# A nanobody interface with an alphaproteobacterial rhamnosyltransferase

The starting design was a nanobody (VHH) modelled against a helical face of a rhamnosyltransferase from Alphaproteobacteria.

Target sequence: MPKRRKAGSERGRIALWHSLAHIEFVAIDLALDMAGRFGGEMSREFIDDFLNVAADEALHFALIERHLATMGSHYGALPAHGGLWDAASETRHDVAARLAVVPMVLEARGLDVTPGTRDRVKALGDARGAVILQRILDDEIRHVRYGANHFDAEAKRRNAAPAILWKTLVSRHFHGVVKPPFNDSARSAAGLSREFYAALV

Starting nanobody: QVQLQESGGGLVQPGGSLRLSCAASGFTSDIVAMRWYRQAPGEEREFVAFILWIGGITNYADSVKGRFTISRDNGKNTLYLQMNSLKPEDTAVYFCVAQGFDPSNSWGQGTQVTVSS

Co-folded model of the target and the binder:
């Protein structure tokens, strides 16, 4: 049993890991929807890449669920938000819009926020939680890269400049805000250069 | 790593059925997802069916939806592919693939399915 904490601190810890579990649970379905909905019009590599994403997200979910169990909780113990499915619904008819919003905005936000969450969790004495978050961060770079690579290919097929097409589709279909701070090094490693997102501030 | 052994391939008439099996051994507790791929002569491998080990969620290629069913038997660490209403274009070597905690995939040796027209 890790350090004894105030009831609010323990509830706050459970709430964090529950929200992370929900994100990964929904991410499984989003990756499968990407492969199933758009796979027939895209490449074999597209299908393989997003099935790999689905399996990675299932692994992440399993790791978080086990971690919740060590805290005496489970996925489904708390309410969850539907915002990820709203973004999927907005982009269901256009693979370029789906790639621009789901991997290249929503998953890319994870690159920006996960390191801070990992460091806070570690500083509070949760070394296992920090390891889980590091694994998620490492896999997430690859997932954004899949999205960016396939977006570039689709932009070329449409005879469009990728960064211009991306900005157009994000402004049209994403109803949130793309805002700093950005993890520029992780985004660059994922093939999401500042050319895409710097002008949106 | 996981070791995979496919079986159940063979020659079948159009409209017929086959059931492929994939026996998993080694570090099978690490399995997260499994898949079937196929490869026709002179072609690249193509996705057929996918199953998550957690929760049993499935996904299929459009060309096999409604005809093929992926399933598992956790007690025997065995993956199945039930193939119904077979067509000549289903002729291929069928591969079982496992993805575990290690991000690299494990592949079986393949089993031949031949649908004569």
């Amino acid at each position: 049993m890790p350090k004894r904490r105030k009831a609010g601190s323990e509830r706050g810890r459970i709430a964090l890991w529950h929200s992370l579990a929900h994100i990964e649970f929904v991410a499984i379905d989003l990756a499968l929807d990407m492969a199933g909905r758009f796979g027939g019009e895209m490449s074999r590599e597209f299908i393989d890449d997003f099935l790999n994403v689905a399996a990675d997200e299932a692994l992440h979910f399993a790791l978080i669920e086990r971690h919740l169990a060590t805290m005496g909780s489970h996925y489904g113990a708390l309410p969850a938000h539907g915002g990820l499915w709203d973004a999927a619904s907005e982009t269901r008819h256009d693979v370029a819009a789906r790639l621009a919003v789901v991997p290249m905005v929503l998953e890319a936000r994870g690159l920006d926020v996960t390191p801070g969450t990992r460091d806070r969790v570690k500083a509070l004495g949760d070394a296992r939680g920090a390891v889980i978050l590091q694994r998620i961060l490492d896999d997430e770079i690859r997932h954004v890269r899949y999205g960016a690579n396939h977006f570039d290919a689709e932009a070329k097929r449409r005879n469009a400049a990728p960064a211009i097409l991306w900005k157009t589709l994000v402004s049209r279909h994403f109803h949130g805000v793309v805002k700093p701070p950005f993890n520029d090094s992780a985004r660059s490693a994922a093939g999401l250069s500042r050319e895409f997102y710097a002008a949106l501030v | 790593q996981v070791q995979l052994q496919e079986s159940g391939g063979g020659l079948v008439q159009p409209g017929g059925s086959l059931r492929l099996s994939c026996a998993a051994s080694g570090f099978t507790s690490d399995i997260v997802a499994m898949r079937w791929y196929r490869q026709a002569p002179g072609e690249e491998r193509e996705f057929v069916a996918f199953i998550l080990w957690i929760g049993g969620i499935t996904n299929y290629a459009d060309s096999v939806k409604g005809r093929f069913t992926i399933s598992r038997d956790n007690g025997k660490n065995t993956l199945y592919l039930q193939m119904n209403s077979l067509k000549p274009e289903d002729t291929a070597v069928y591969f079982c693939v496992a993805q575990g905690f290690d991000p690299s995939n494990s592949w079986g040796q393949g089993t031949q399915v031949t649908v004569s027209s």

Residues are numbered sequentially along each chain, not by an antibody scheme. Binder Phe47 in the framework and Phe50 in CDR2 covered a hydrophobic patch formed by target Leu32, Ile47 and Leu51. Beside it, binder Arg35 and Tyr37 hydrogen-bonded to target Asn52 and Asp48, respectively, while CDR3 reached target Asp56, Leu59 and Arg135.

All structures were predicted, and each effect was computed by comparing the modelled interfaces rather than measured. Each variant was made from, and compared with, the best design at that point, called the parent.

## CDR2 and the surface around target Leu32

F50Y and N59G altered two CDR2 residues that lay against target Leu32. Binder Phe50 also touched target Leu51, and binder Asn59 hydrogen-bonded to the backbone of target Leu32. Predicted binding was much weaker, and the variant could not be placed reliably. A hydroxyl may suit this hydrophobic patch poorly, although the flexibility introduced by glycine could also be responsible.

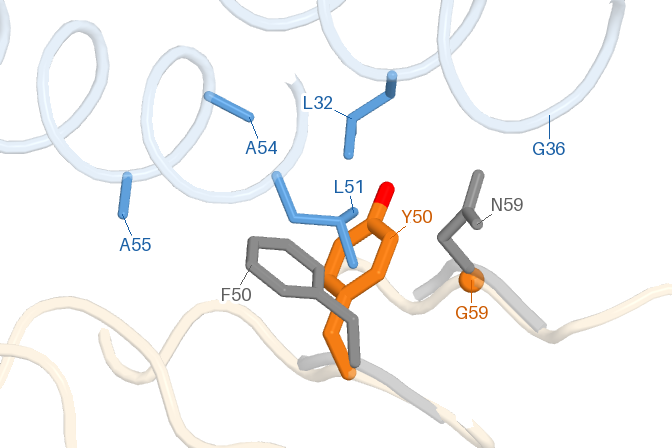
F50Y and N59G superimposed on the parent's pose, with old side chains in gray, new ones in orange and target residues, including Leu32 and Leu51, in blue. Each close-up shows one of several predicted models, with close polar atoms joined by dashes; some don't hold up in repeat predictions, and the text doesn't count them.

I57R was paired with F101Y. Binder Ile57 had only grazed target Asp29 and Leu32, while binder Phe101 rested on target Leu59 and hydrogen-bonded through its backbone to target Arg135. The pair was expected to enhance affinity greatly and was carried forward. Binder Arg57 formed a salt bridge with target Asp29 and lay along target Phe25 and Ile28, whereas position 101 kept its contacts. The new contacts suggest a role for arginine, but neither mutation was tested alone.

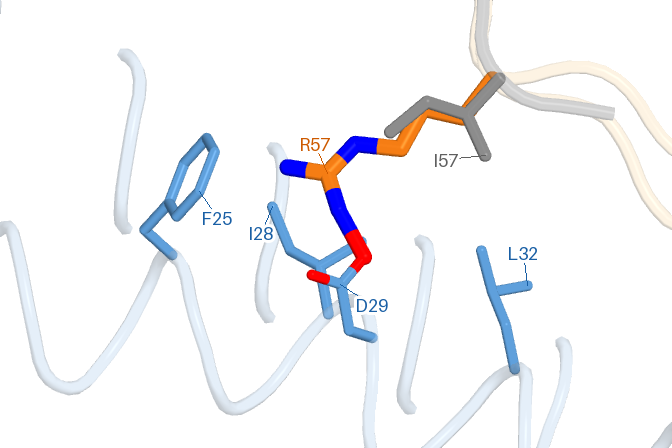
I57R with target Phe25, Ile28, Asp29 and Leu32.

R35Q and R57E replaced the CDR1 arginine bonded to target Asn52 and the CDR2 arginine paired with target Asp29. This variant was predicted to bind far worse and gave no dependable pose. Repulsion between binder Glu57 and target Asp29 is plausible, though R35Q may have contributed.

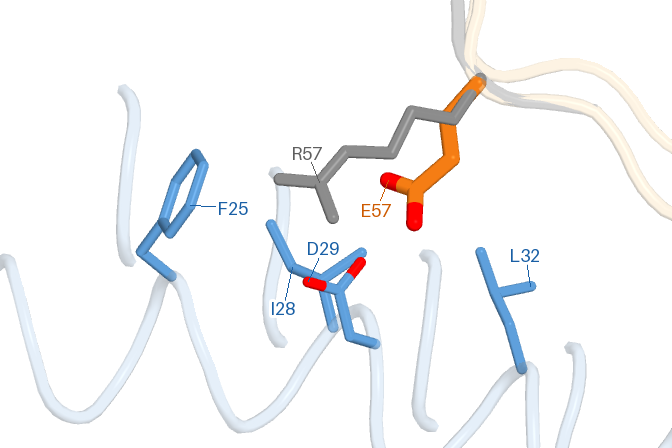
R57E superimposed on the parent's pose, with target Phe25, Ile28, Asp29 and Leu32.

## CDR3 and binder position 52

P103R changed a CDR3 proline that made only marginal contact with target Arg142. The mutation was predicted to boost binding and was retained. Binder Arg103 formed a salt bridge with target Asp139 and packed against target Arg142; elsewhere, binder Arg35 gained a salt bridge to target Asp48. These gains apparently outweighed some lost contacts and the nearby positive charges of target Arg135 and Arg142.

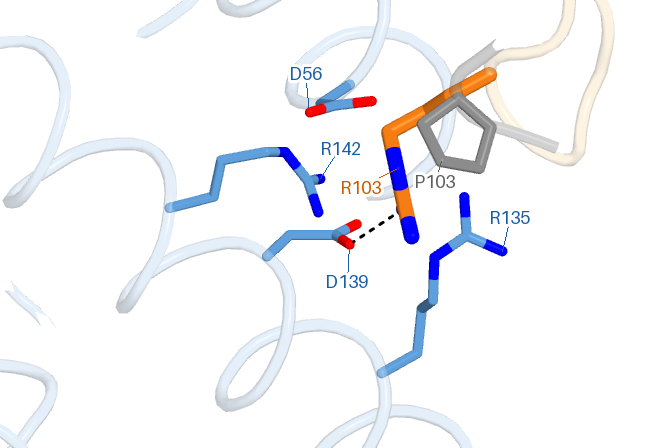
P103R with target Asp56, Arg135, Asp139 and Arg142.

R35T, L52Y and R103Y replaced the binder arginines paired with target Asp48 and Asp139, along with the leucine resting on target Ala58. Predicted binding was weaker, and the pose shifted. Binder Thr35 just reached target Leu51, binder Tyr52 covered target Ala58 and Leu59, and binder Tyr103 hydrogen-bonded to target Asn52 and Arg142. These contacts may not have compensated for the lost charge pairs.

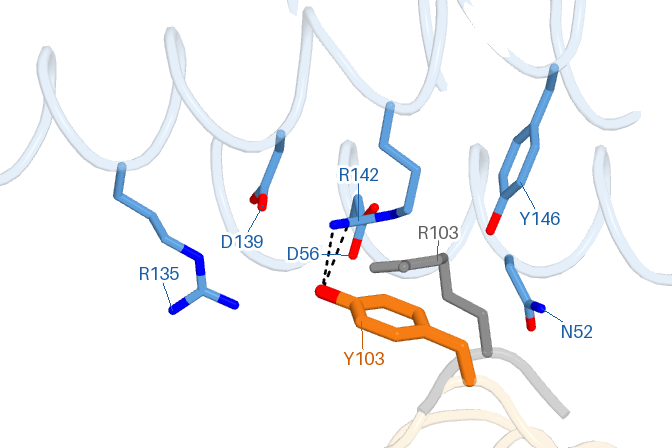
R103Y with target Asn52, Asp139 and Arg142, the parent superimposed on the variant's pose.

L52F alone exchanged the CDR2 leucine that lay on target Ala58. It was expected to reduce affinity sharply, and no reliable pose emerged. An aromatic ring may be too bulky here, which would also fit the shift seen in the variant containing L52Y.

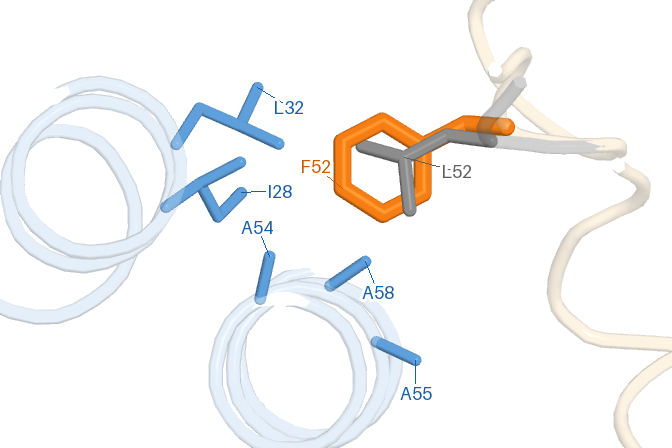
L52F with target Ile28, Leu32, Ala54, Ala55 and Ala58.

Q99Y and Y101T both fell in CDR3. Binder Gln99 now only skimmed target Asn52, Ala55 and Asp56, and binder Tyr101 contacted target Leu59 and Arg135. The variant was predicted to bind better and became the parent. Binder Tyr99 packed against the residues glutamine had skimmed and hydrogen-bonded to target Asp56, while binder Thr101 preserved the existing contacts. Fuller coverage of the helix may have helped, although the mutations were not separated.

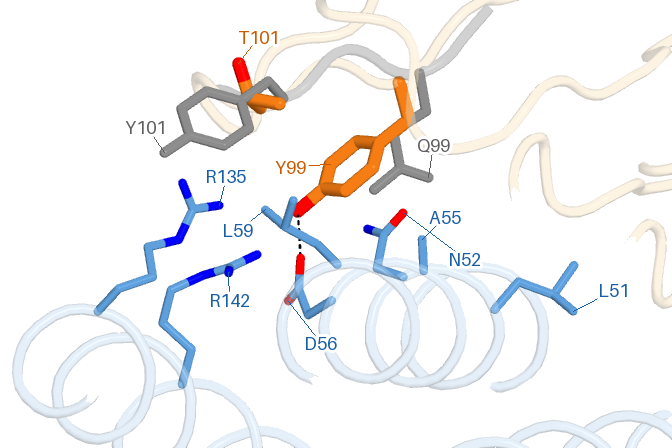
Q99Y and Y101T with target Asn52, Ala55, Asp56, Leu59 and Arg135.

## The hydrophobic patch and its polar borders

R35H, F50Y and T101V changed binder residues that contacted, in turn, target Asp48 and Asn52, target Leu32 and Leu51, and target Leu59 and Arg135. Together they were predicted to diminish binding severely. No trustworthy pose was available to explain this, but the recurrence of F50Y hints that its hydroxyl was poorly tolerated.

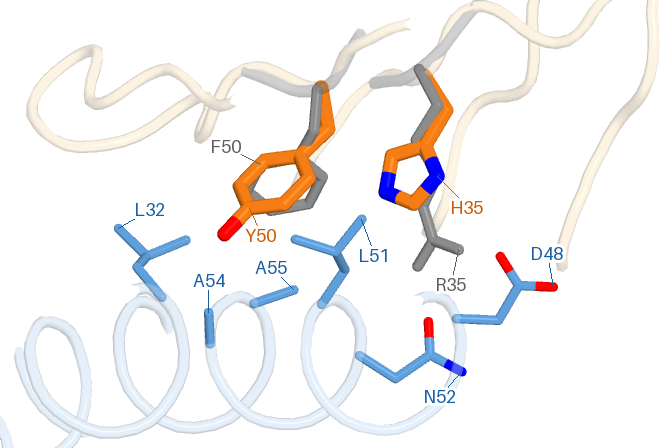
F50Y and R35H superimposed on the parent's pose, with target Leu32, Asp48, Leu51 and Asn52.

F50M, Y99H and R103P replaced the binder's ring on target Leu32 and Leu51, its tyrosine at target Asp56 and its arginine at target Asp139. Predicted binding was far weaker. Binder Met50 touched target Leu51 and Ala55 but not Leu32, binder His99 kept the hydrogen bond, and binder Pro103 made no consistent contact. Reversing P103R probably accounted for part of the loss, and poorer packing may have added to it.

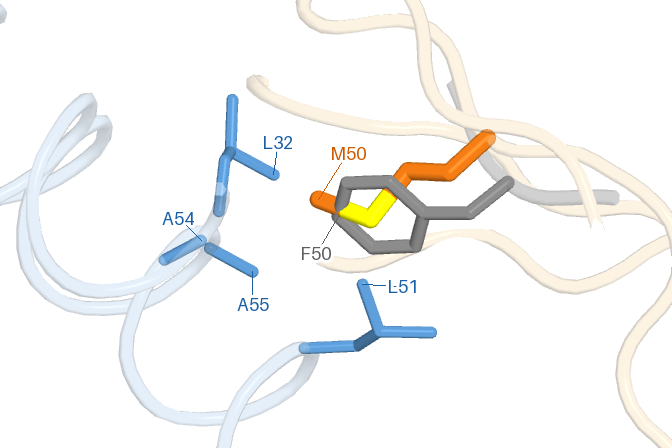
F50M with target Leu32, Leu51, Ala54 and Ala55.

F50L and Y99E exchanged the binder rings lying on target Leu32 and Leu51 and on target Asn52, Ala55 and Asp56. The pair was expected to reduce affinity greatly. Binder Leu50 reached only target Leu51, and binder Glu99 sat close to target Asp56. Both incomplete hydrophobic coverage and charge repulsion are likely causes.

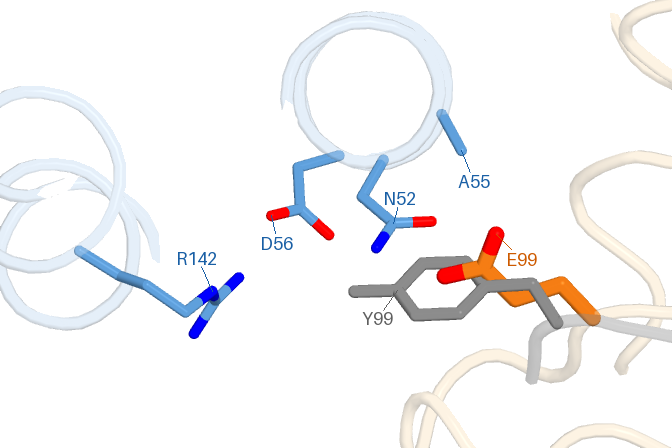
Y99E with target Asn52, Ala55, Asp56 and Arg142.

R57S and N59S placed two serines in CDR2. Binder Arg57 had paired with target Asp29, while binder Asn59 bonded to the backbone of target Leu32 and touched target Leu51. Predicted binding was essentially unchanged, and the parent was kept. The serines made only faint contact with target Leu32 and Leu51, so the contacts do not explain this tolerance; the polar bonds appeared dispensable in this background.

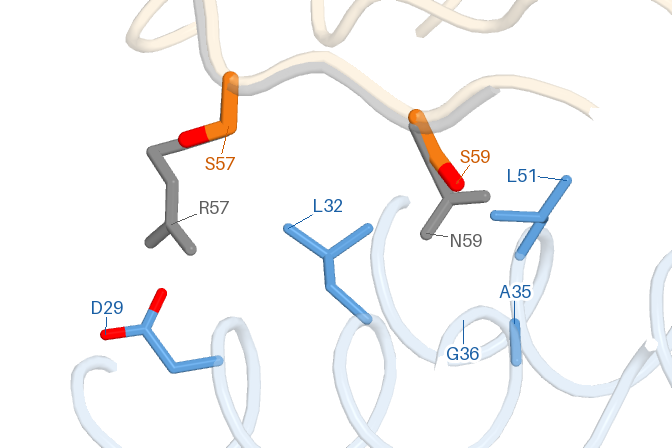
R57S and N59S with target Asp29, Leu32 and Leu51.

R35E, F50Y and Y99W altered the binder's contacts with target Asp48 and Asn52, the leucine patch and target Asp56. The variant was predicted to bind worse and adopted a different pose. Binder Trp99 now occupied the patch around target Leu32 and Leu51, which binder Glu35 scarcely reached, and binder Tyr50 hydrogen-bonded to target Asp29. An acid near target Asp48 or a hydroxyl on the patch may have disfavored the original arrangement.

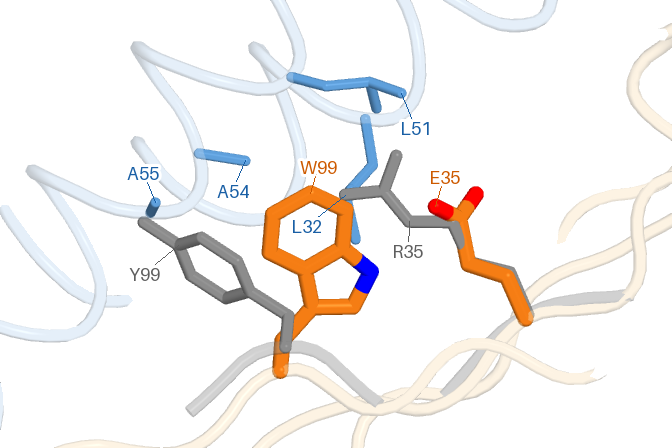
Y99W and R35E with target Leu32, Leu51, Ala54 and Ala55, the parent superimposed on the variant's pose.

I54R, G55L and N59I all lay in CDR2. Binder Ile54 had brushed target Ala58 and Ala62, binder Gly55 had no stable partner, and binder Asn59 contacted target Leu32 and Leu51. The combination was expected to enhance affinity and was carried forward. Binder Arg54 formed a salt bridge with target Glu65, binder Leu55 grazed target Ile28, and binder Ile59 packed against target Leu32, Gly36 and Leu51. The added charge pair, the broader hydrophobic contact or both could explain the gain.

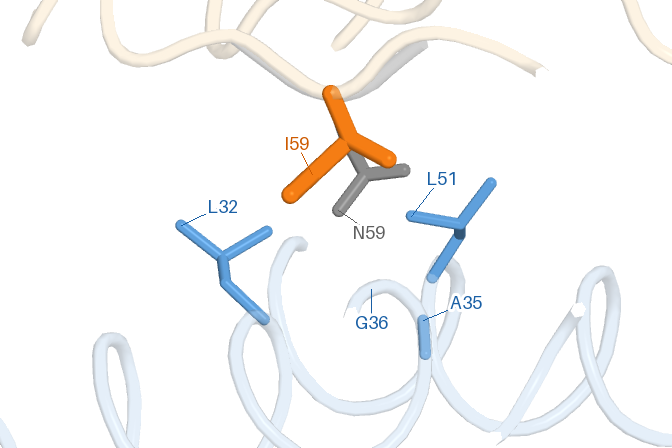
N59I with target Leu32, Ala35, Gly36 and Leu51.

## Binder residues along the helix bearing target Asn52

R35S and Y99R replaced binder residues hydrogen-bonded to target Asn52 and Asp56, respectively. Expected affinity was about the same, and neither mutation was adopted. Binder Ser35 made no lasting contact, but binder Arg99 bonded to target Asn52 and formed a salt bridge with target Asp56. This may have offset the lost contacts and its proximity to target Arg142.

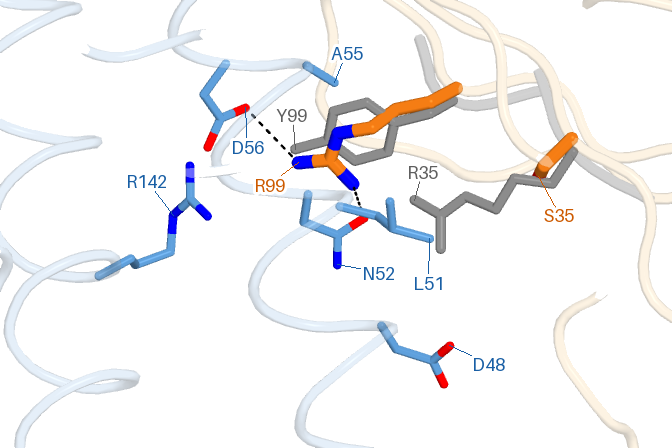
Y99R and R35S with target Asp48, Asn52, Asp56 and Arg142.

Y99K alone replaced the ring covering target Asn52, Ala55 and Asp56. The variant was predicted to bind about as well as the parent, which was retained. Binder Lys99 packed only against target Ala55. The ring thus seemed replaceable, perhaps because a positive charge suits the neighborhood of target Asp56.

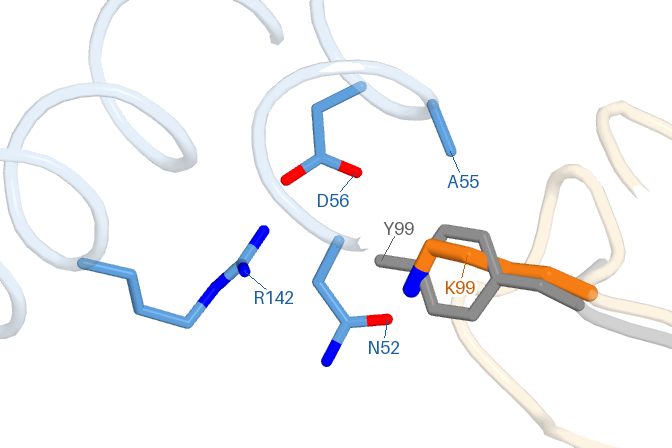
Y99K with target Asn52, Ala55, Asp56 and Arg142.

R35D and T101A changed the binder arginine bonded to target Asn52 and the threonine contacting target Leu59 and Arg135. They were predicted to diminish binding. Binder Ala101 kept the packing and the backbone hydrogen bond, whereas binder Asp35 found no steady partner. An acid near target Asp48 may have been unfavorable, although a cost from T101A cannot be excluded.

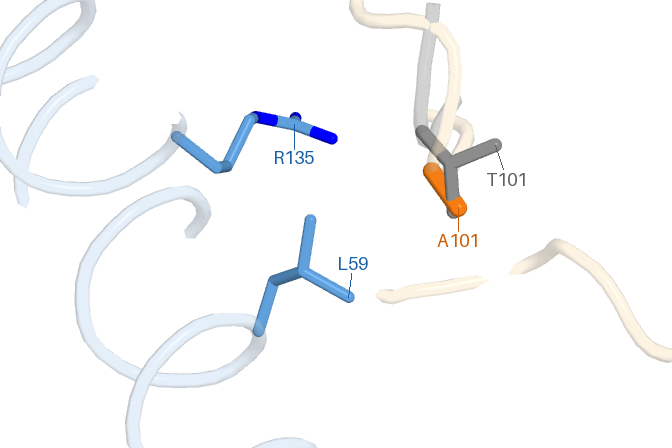
T101A with target Leu59 and Arg135.

A33W and I59E replaced a CDR1 alanine that lightly touched target Ala55 and the CDR2 isoleucine on target Leu32, Gly36 and Leu51. Predicted binding was much weaker, and the nanobody docked differently. Binder Trp33 hydrogen-bonded to target Asp33, while binder Glu59 paired with target Arg37 and lay against target Arg92. Added bulk near the helix or a charge on the hydrophobic patch could have displaced it.

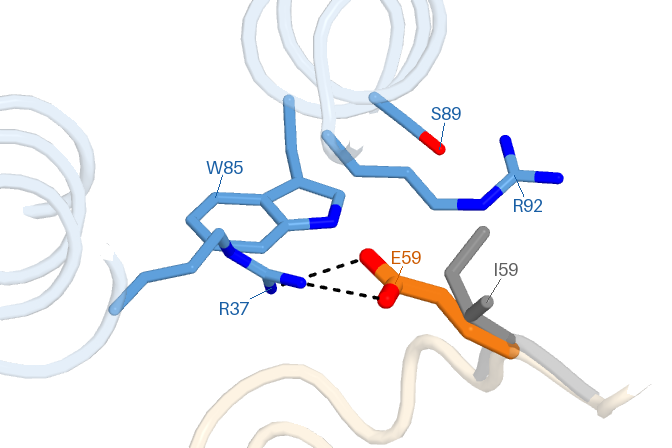
I59E with target Arg37, Trp85, Ser89 and Arg92, the parent superimposed on the variant's pose.

## The interface as a whole

The best design was the variant that introduced I54R, G55L and N59I. Relative to the starting nanobody it also carried I57R, Q99Y, F101T and P103R. It was predicted to bind far better than the start, with a confidently modelled interface.

Final nanobody: QVQLQESGGGLVQPGGSLRLSCAASGFTSDIVAMRWYRQAPGEEREFVAFILWRLGRTIYADSVKGRFTISRDNGKNTLYLQMNSLKPEDTAVYFCVAYGTDRSNSWGQGTQVTVSS

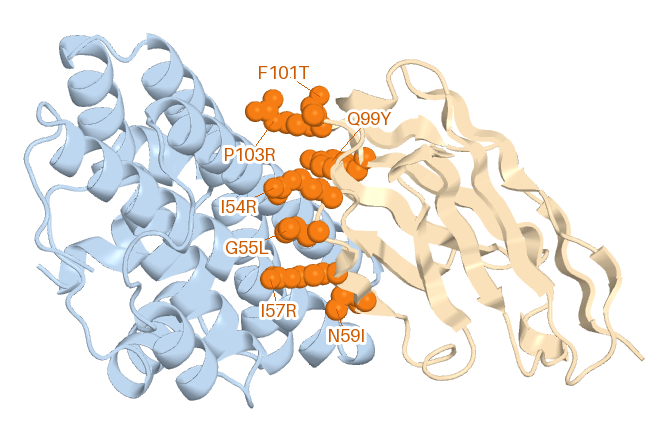
The final complex, with the target in pale blue, the binder in pale orange and side chains that differ from the start as orange spheres.

The predictions favored a hydrophobic center, with binder Phe47, Phe50 and Ile59 covering target Leu32, Ile47 and Leu51, and binder Leu52 fitting against target Ala55 and Ala58. Around it, they favored positive side chains facing target acids. The clearest case was binder Arg103 at target Asp139. Binder Arg54 at target Glu65 and binder Arg57 at target Asp29 arrived alongside other mutations, and the latter appeared replaceable. Binder position 99 accepted tyrosine, lysine or, together with R35S, arginine, while position 101 kept its backbone bond to target Arg135 with large or small side chains. Binder Tyr37, Glu44 and Arg45 supplied framework contacts to target Asp48 and Arg44 but, like binder Phe47, were never varied.

The predictions argued most directly against phenylalanine at binder position 52. Every variant that replaced binder Phe50, or placed an acid at binder position 35, 57, 59 or 99, was also predicted to bind worse, although each of these changes was tested only in combination with others.